Antibody Fv variants against ribosomal protein uS15

The target is small ribosomal subunit protein uS15, with this sequence: MTMTKAKKKEVIEKVSAGPNDTGSSSSQVALLTERIQYLSKHLTNNPKDNSSKRGLSLLISKRKSLLSYLERTNKEEYQKLIKQLGLRK

The starting Fv, its heavy chain (HC) and light chain (LC) each numbered sequentially: VH: QVQLQESGPGLVKPSETLSLTCTVSGFSSDSIDDHWVRQAPGKGLEWLGVIYNGVIKVYNTPFTSRLTISVDTSKNQFSLKLSSVTAADTAVYYCARESIGQGPHWGQGTLVTVSS VL: EIVLTQSPDFQSVTPKEKVTITCRASQSVDSLLHWYQQKPDQSPKLLIKHASVLESGIPSRFSGSGSGTDFTLTINSLEAEDAATYYCQQYQTTIETFGQGTKLEIK

Computed backbone of the complex, before any changes:
């Protein structure tokens, strides 16, 4: 699934100090979270789509790695991110 | 606080299906991974399988033909079925949930004995 | 499948000593490794996340280090209550695995 430019900007602004913060770990996690949510809903309705299952597995793995890195290296930003994305509390 | 509780029969006959349910209470995020783990008496932890993000089922290799993990989101429950059990399947069974930002939370475990 | 091999399998330890437990992965798991403590008749208790992040509520005498294939759990002044079995778990791959466990007993 390809996210629109407007949607990407909206997602990045939700978790960053400015719209140009596209390469940070927080921005990448936010974008991955949106893509994961989309594919998860798709697979609920299309459970035999093996190509999408493989794609979703890769996205989940990448997000795990980025979140692990962020929690190890910048715990304050990690906590802010998970709260902003509604992934905790 | 997230709490998990395993439930199901504690005694199962050989060749039948072991069936357990994990009921989760408390807050959970949208991104959850639900696991089943077992521990035979006096032995180590054995990972059985998971449902990643509620949709991707992955089973440990020895169990691919016998194991089914399913989820009921309306009841905040996930389940284990292990078919064709033998005495080797006697173990304490644990459910666990991992959410983003919240490390794995474990149930207290339930002993299932496979015996005639 | 990634195999995790812990060393030692068993160790008899004296209070206040430093204890080191290792976990070796058959291939890289980056830093996607947890450490657990399990006491008899209890479920596993998370100690260390992501190889090195101390879980909230765990005493600071516990620490974890390593990445790739070699990981270490350290207890920097053992207390009697630390007698337990310790497990590493990798979650890098979609099929996850546990180490075989390390049992610590008090001398």
């Amino acid at each position: 699934m390809t996210m629109t430019k407007a949607k990407k900007k909206e997602v990045i602004e939700k978790v960053s100090a400015g719209p140009n913060d596209t390469g940070s770990s927080s921005s990448q996690v936010a974008l991955l979270t949106e893509r994961i949510q989309y594919l998860s809903k798709h697979l609920t309705n299309n459970p035999k789509d093996n190509s999408s299952k493989r794609g979703l597995s890769l996205l989940i793995s990448k997000r795990k790695s980025l979140l692990s890195y962020l929690e190890r290296t910048n715990k304050e930003e990690y906590q802010k991110l998970i709260k902003q994305l509604g992934l905790r509390k | 606080q997230v709490q998990l509780q395993e439930s199901g029969p504690g005694l199962v006959k050989p060749s039948e299906t072991l069936s357990l349910t994990c009921t989760v209470s408390g807050f959970s995020s949208d991104s959850i991974d639900d696991h089943w783990v077992r521990q035979a008496p006096g032995k180590g932890l054995e990972w059985l399988g998971v449902i990643y993000n509620g949709v991707i089922k992955v089973y440990n290799t020895p169990f691919t033909s016998r194991l089914t993990i399913s989820v009921d989101t309306s009841k905040n429950q996930f389940s284990l079925k292990l078919s064709s059990v033998t005495a080797a399947d006697t173990a304490v069974y644990y459910c666990a949930r991992e959410s983003i930002g919240q490390g794995p939370h474990w149930g207290q475990g339930t002993l299932v004995t496979v015996s005639s | 499948e990634i195999v995790l091999t812990q060393s030692p399998d068993f160790q008899s330890v004296t209070p206040k000593e430093k204890v080191t437990i290792t976990c070796r992965a058959s291939q890289s798991v980056d830093s996607l490794l947890h450490w657990y403590q399990q006491k008899p008749d209890q479920s596993p208790k998370l100690l260390i996340k992501h190889a090195s992040v101390l879980e909230s509520g765990i005493p600071s005498r516990f620490s974890g280090s390593g990445s790739g294939t070699d990981f270490t759990l350290t207890i920097n002044s053992l207390e009697a209550e630390d007698a337990a079995t310790y497990y590493c778990q990798q979650y890098q791959t979609t099929i996850e695995t546990f180490g075989q466990g390390t049992k610590l007993e008090i001398k």

All structures and changes in binding below are computed predictions, not measurements.

The first variant is LC His50Trp. In CDR-L2, the histidine lies against target Ser68, Glu71 and Arg72 and hydrogen-bonds to the glutamate. The substitution is predicted to be damaging, so the starting design remains the parent sequence. The variant cannot be placed reliably on the target, which leaves its contacts unknown. Plausibly, the larger indole cannot reproduce the fit and hydrogen-bond geometry of the imidazole.

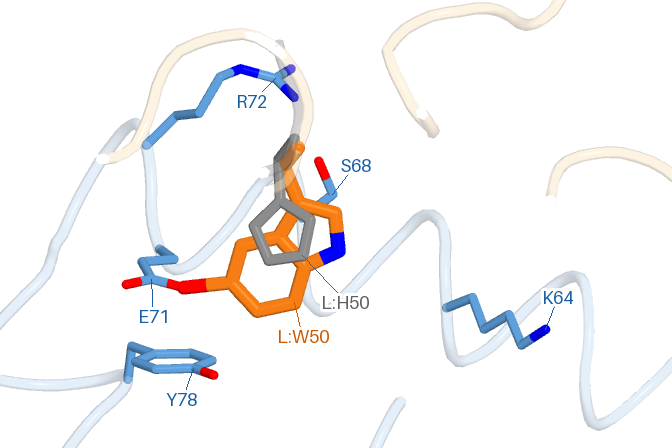
LC His50Trp, with the old side chain in gray, the new one in orange, and target Lys64, Ser68, Glu71, Arg72 and Tyr78 in blue. Throughout, dashed lines are the polar contacts of just the one model drawn; a bond that most other predictions lack is treated as absent in the text.

LC Ser31Glu replaces a CDR-L1 serine that rests against target Arg72. The prediction is that this is damaging, and it is not kept. The glutamate does form a salt bridge with the arginine, so the contacts alone do not explain the result. An exposed ion pair may fail to repay the cost of stripping water from its charges.

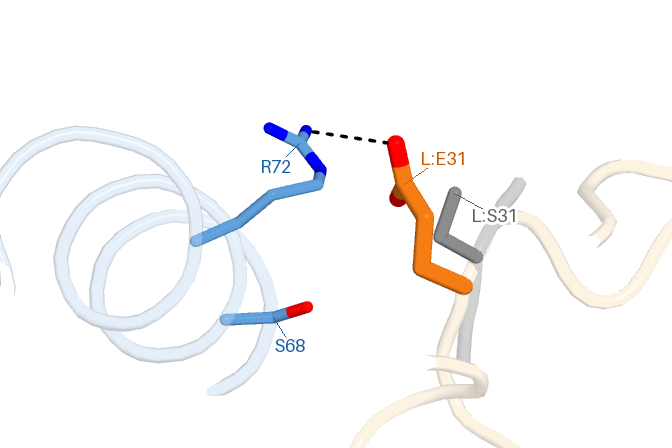
LC Ser31Glu beside target Ser68 and Arg72.

LC Leu32Tyr alters the neighboring CDR-L1 position, where leucine only grazes target Lys64, Ser65 and Ser68. It is predicted to be severely damaging and is dropped. No dependable binding pose emerges. The longer, rigid ring may be hard to accommodate in this parent sequence, although there are no contacts to confirm that.

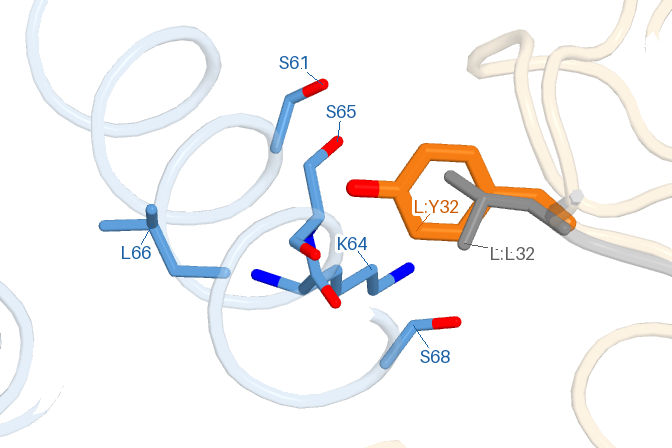
LC Leu32Tyr laid onto the parent's pose, with target Ser61, Lys64, Ser65, Leu66 and Ser68.

In CDR-H2, HC Val55Leu lengthens a side chain that sits against target Ser40. This variant is predicted to be damaging, and valine stays. Leucine still meets target Ser40, but the adjacent HC Ile56 loses its contact with target Ser57. A likely reading is that the compact valine suits this spot and that a longer side chain shifts the loop.

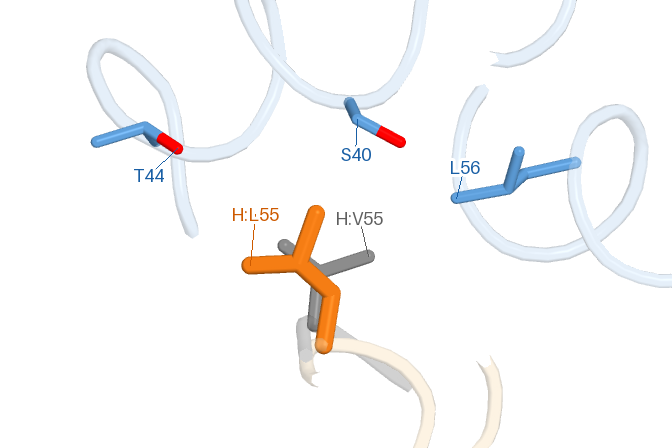
HC Val55Leu near target Ser40, Thr44 and Leu56.

LC Ser31Lys puts a positive charge in place of the serine that touches target Arg72. It is predicted to be tolerated, with no gain that would change the parent sequence. Lysine lies against the arginine despite their like charges, while HC Ile56 trades target Ser57 for target Lys53. Packing by the lysine's methylene groups may offset the repulsion. Since glutamate fares worse here, charge pairing seems a poor guide to this position.

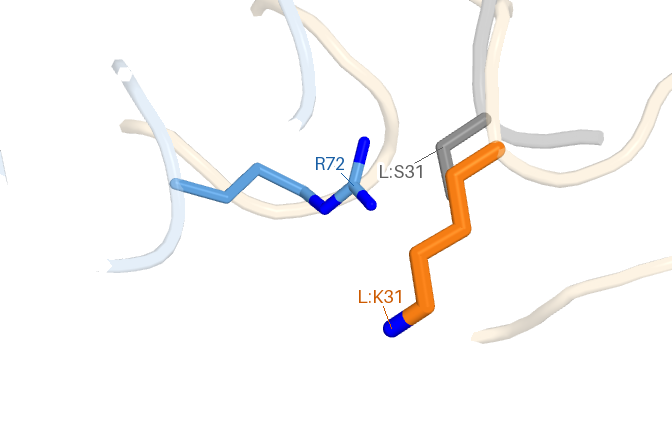
LC Ser31Lys next to target Arg72.

HC Asp33Trp + Gly101Trp introduces tryptophan into both CDR-H1 and CDR-H3. The aspartate makes only marginal contact with target Lys64, as does the glycine with target Tyr78 and Ile82. Together they are predicted to be strongly damaging, and neither is retained. The complex has no trustworthy pose. Either ring could crowd the interface, or CDR-H3 could need glycine's backbone freedom, but the two substitutions cannot be judged separately.

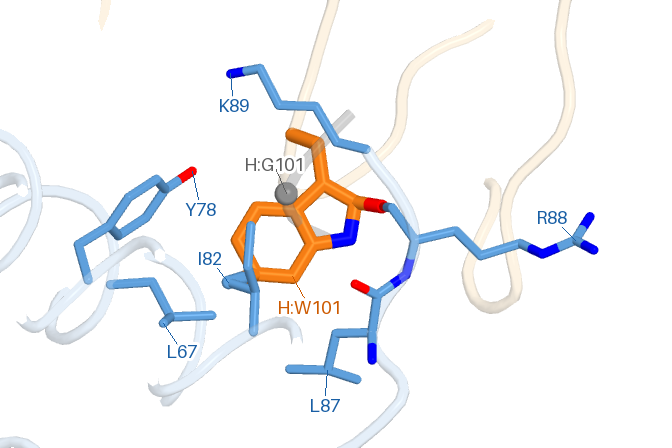
HC Gly101Trp among target Leu67, Tyr78, Ile82, Leu87, Arg88 and Lys89.

The next variant is HC Ser31Glu + LC Leu54Gln. The CDR-H1 serine hydrogen-bonds to target Arg63, and the CDR-L2 leucine just brushes target Lys75. Predicted binding is about unchanged, so the pair is tolerated but not adopted. Glutamate forms a salt bridge with target Arg63, while glutamine has no lasting contact. HC Tyr52 gains packing against target Ile60, and HC Ile56 loses target Ser57. Exchanging one polar link to the arginine for another probably brings little net benefit.

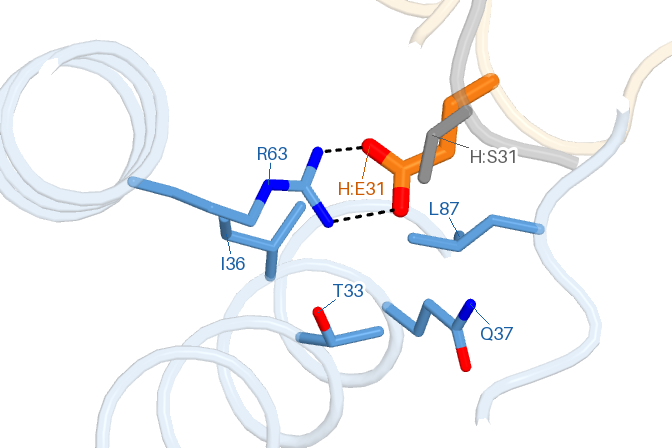
HC Ser31Glu with target Thr33, Ile36, Gln37, Arg63 and Leu87.

HC Gly101Arg + LC Lys49Gly changes the glycine at the edge of target Tyr78 and Ile82, along with a framework lysine that forms a salt bridge with target Glu71. The combination is predicted to be highly damaging and is set aside. Its binding geometry is too uncertain to read. Glycine cannot supply the salt bridge, and arginine may be too bulky or too charged for a partly hydrophobic patch; either or both could be responsible.

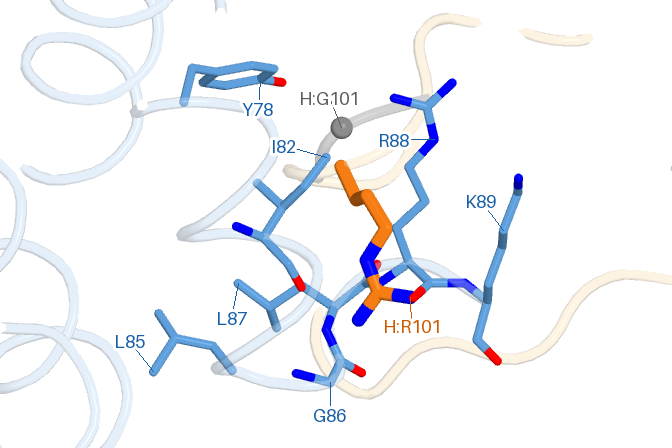
HC Gly101Arg laid onto the parent's pose, with target Tyr78, Ile82 and Leu85 through Lys89.

In HC Asp33Gln + LC His50Gln, glutamines replace the aspartate that skims target Lys64 and the histidine that contacts target Ser68, Glu71 and Arg72. A strongly damaging effect is predicted, and the parent sequence stands. Again no reliable pose is found. Glutamine can hydrogen-bond but lacks a flat ring for packing. That would fit a preference for histidine at LC position 50, though the loss of the HC charge may matter too.

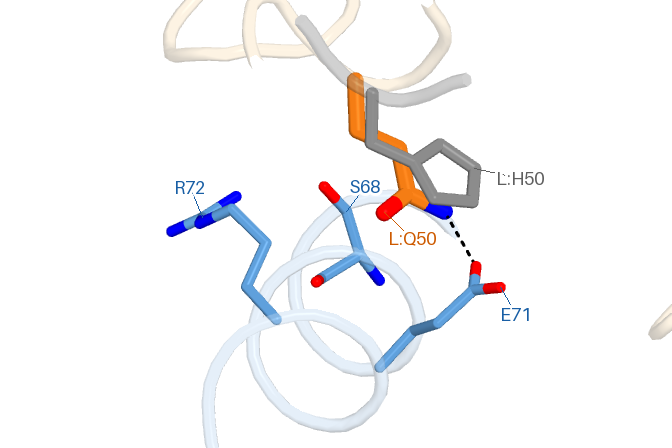
LC His50Gln facing target Ser68, Glu71 and Arg72.

LC Ser31Asn swaps the serine beside target Arg72 for a short, neutral amide. This substitution is predicted to be damaging and is discarded. With the modelled pose uncertain, no contact accounts for the loss. Like glutamate, asparagine may add a polar group that is costly to bury while offering little nonpolar surface.

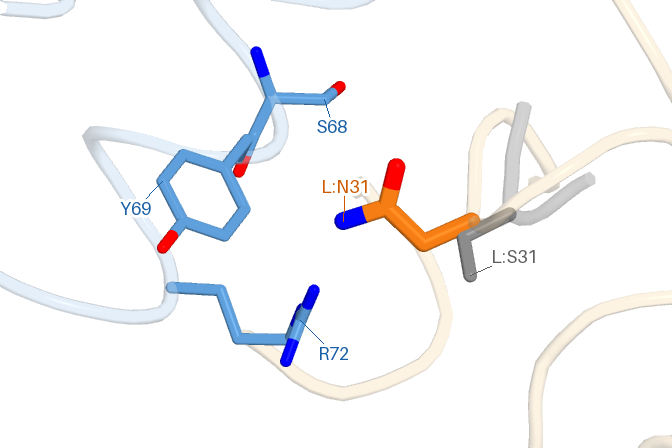
LC Ser31Asn near target Ser68, Tyr69 and Arg72.

LC Ser31Phe places an aromatic ring at the same site, where serine touches target Arg72. It is predicted to be advantageous, and this variant becomes the parent sequence. Phenylalanine packs against the arginine, and HC Ile56 moves from target Ser57 to target Lys53. That shift also occurs with LC Ser31Lys, which brings no gain, so the ring is the likelier cause. Arginine has a flat guanidinium group and an aliphatic stem, both good partners for an aromatic face.

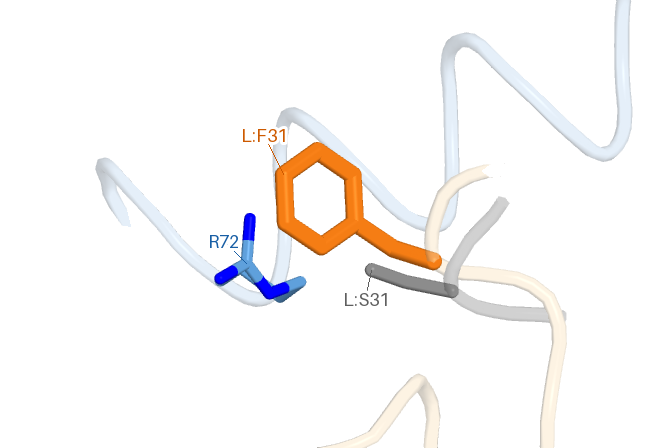
LC Ser31Phe alongside target Arg72.

HC Ser29Gly + Ile56Leu is made on this new parent. The CDR-H1 serine touches target Leu87 and hydrogen-bonds to its backbone, while the CDR-H2 isoleucine rests on target Lys53 and Leu56. The pair is predicted to be advantageous, and both substitutions join LC Ser31Phe in the parent sequence.

Glycine makes no steady contact, but the new leucine keeps both of the isoleucine's partners and also reaches target Ser57. HC Tyr52 now packs against target Ile60, and LC Tyr91 gains a backbone hydrogen bond with target Lys64. Lost are the contact of HC Phe27 with target Lys89 and a salt bridge from HC Asp33 to target Lys64. Leucine's branching may fit the helix better, or glycine may let CDR-H1 relax; neither can be credited alone.

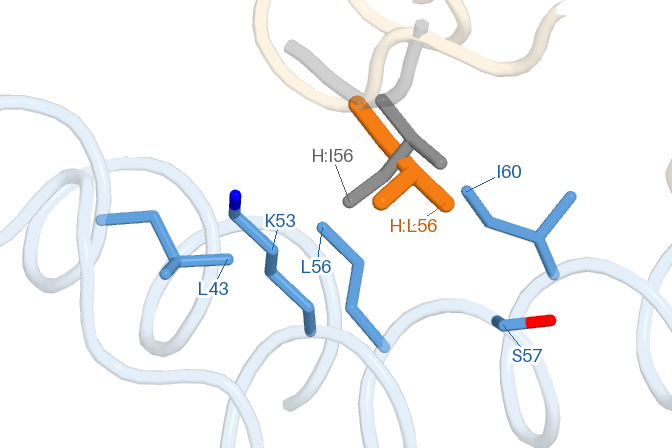
HC Ile56Leu with target Leu43, Lys53, Leu56, Ser57 and Ile60.

HC Ser31Glu now appears by itself, replacing the serine that hydrogen-bonds to target Arg63. The prediction has it as tolerated, and the parent keeps serine. Glutamate makes a salt bridge with target Arg63 and a hydrogen bond to target Gln37. As in the earlier pair, the new polar contacts may only just cover the cost of desolvating and ordering a longer side chain.

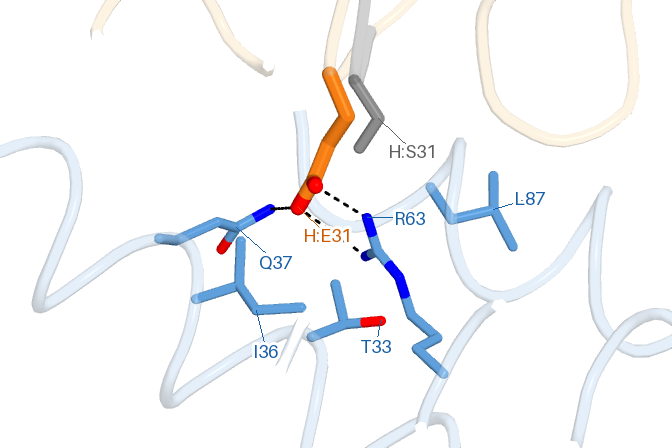
HC Ser31Glu and the surrounding target Thr33, Ile36, Gln37, Arg63 and Leu87.

LC Thr93Ser removes a methyl group from a CDR-L3 residue that scarcely reaches target Lys64. It is predicted to be tolerated and is not carried forward. Serine's contact with the lysine is just as faint, which suggests that the methyl group contributes little to the interface.

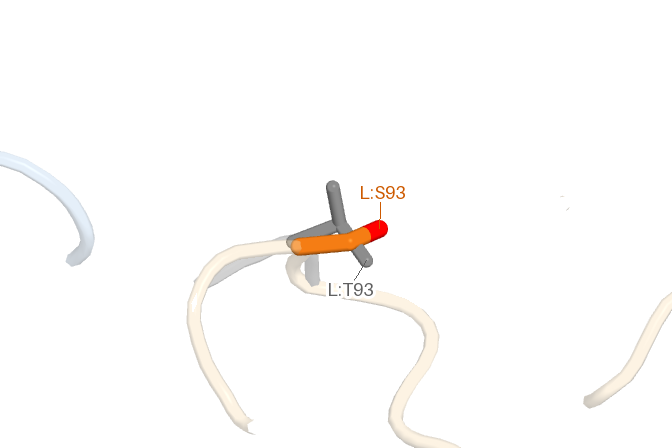
LC Thr93Ser, with no target residue close enough to be drawn.

LC Ser52Asp + Glu96Phe adds an acid to CDR-L2 and removes one from CDR-L3. The serine lies at the fringe of target Arg72, and the glutamate forms a salt bridge with target Lys64. This variant is predicted to be tolerated, leaving the parent sequence as it is. Aspartate packs and forms a salt bridge with target Arg72, whereas phenylalanine hardly meets target Lys64. That lysine loses its backbone hydrogen bond with LC Tyr91 but pairs with HC Asp33. Gains and losses may cancel, with one binder acid standing in for another.

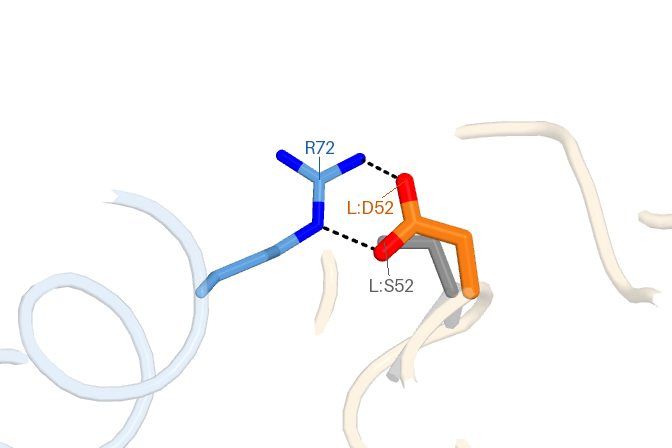
LC Ser52Asp beside target Arg72.

LC Leu32Tyr returns on the current parent, in which the leucine packs against target Ser65. This time it is predicted to be tolerated, though leucine is retained. Tyrosine contacts target Ser65 and Ser68, while LC Tyr91 loses its backbone hydrogen bond with target Lys64. The contrast with the large predicted loss in the starting design points to an effect of context. The intervening substitutions, one of them immediately adjacent, may steady the complex enough to accept the ring.

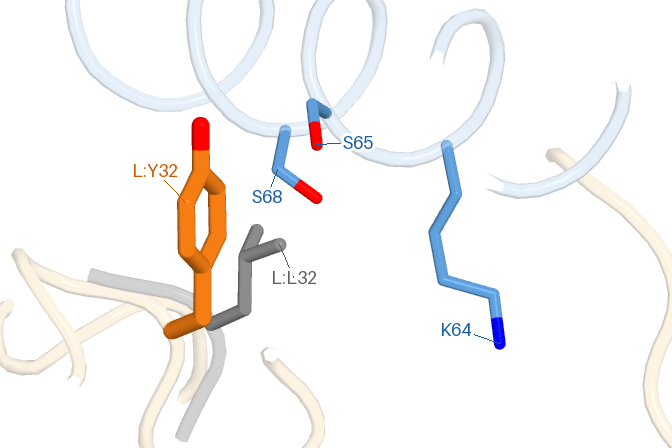
LC Leu32Tyr near target Lys64, Ser65 and Ser68.

HC Val55Glu + Ile100Trp changes the valine against target Ser40 and a CDR-H3 isoleucine that nestles among target Arg63, Leu67 and Ile82. The pair is predicted to be damaging and is not kept. Tryptophan holds the isoleucine's partners and adds target Leu85. Contacts also appear between HC Asp30 and target Gly86, LC Thr93 and target Lys64, and LC Thr94 and target Ile60.

In CDR-H2, however, glutamate only grazes target Ser40, HC Asn53 loses its hydrogen bond to that serine, and HC Leu56 leaves target Ser57. The weakening of this loop, reminiscent of HC Val55Leu, may outweigh the added contacts, although the tryptophan's own effect is unknown.

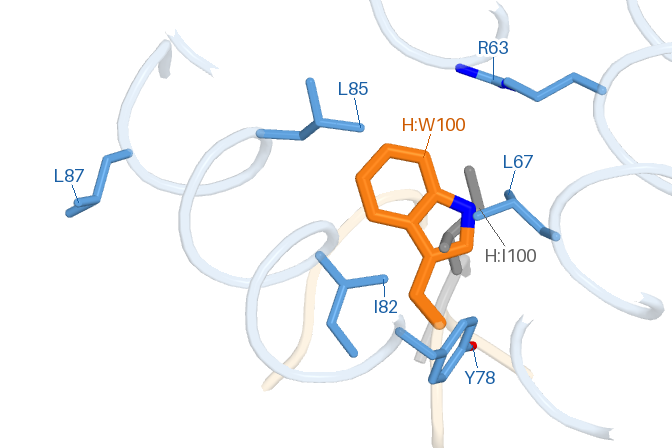
HC Ile100Trp among target Arg63, Leu67, Tyr78, Ile82, Leu85 and Leu87.

The best design overall carries HC Ser29Gly + HC Ile56Leu + LC Ser31Phe. It is predicted to bind far better than the starting design, with moderate confidence in the modelled interface.

Its sequence: VH: QVQLQESGPGLVKPSETLSLTCTVSGFSGDSIDDHWVRQAPGKGLEWLGVIYNGVLKVYNTPFTSRLTISVDTSKNQFSLKLSSVTAADTAVYYCARESIGQGPHWGQGTLVTVSS VL: EIVLTQSPDFQSVTPKEKVTITCRASQSVDFLLHWYQQKPDQSPKLLIKHASVLESGIPSRFSGSGSGTDFTLTINSLEAEDAATYYCQQYQTTIETFGQGTKLEIK

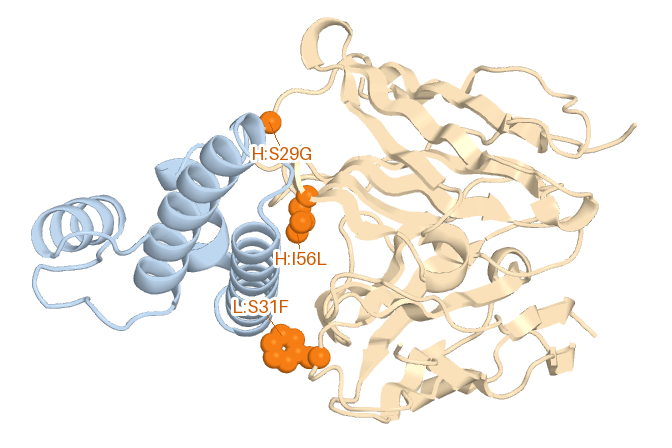
The whole final complex, with the target in pale blue, the binder in pale orange and the side chains that differ from the start as orange spheres.

Around target Ser68, Glu71 and Arg72, the predictions favor flat side chains supported by polar bonds. LC Phe31, the only substitution that gives a gain by itself, lies against target Ser68, Tyr69 and Arg72 in the final model. LC His50 supplies packing and hydrogen bonds, LC Val53 adds a small nonpolar surface, and LC Lys49 pairs with target Glu71. Further along the helix, target Lys64 takes hydrogen bonds from HC Tyr52 and LC Tyr91 and an acidic partner, here LC Glu96. Target Arg63 accepts either serine or glutamate at HC position 31.

Elsewhere on the HC, the predictions favor aliphatic side chains of moderate size: HC Leu56 against target Lys53, Leu56 and Ser57, in combination with HC Gly29; HC Ile100 against target Arg63, Leu67 and Ile82; and a compact HC Val55 beside the hydrogen bond from HC Asn53 to target Ser40.

They disfavor glutamate or asparagine at LC position 31, tryptophan in place of LC His50, and a longer side chain at HC position 55. Enlarging HC Gly101, replacing HC Asp33 and removing LC Lys49 also look risky, though the evidence comes only from paired substitutions. No variant that introduces a salt bridge at a substituted position improves predicted binding, so well-fitted packing appears a better route on this surface than added charge.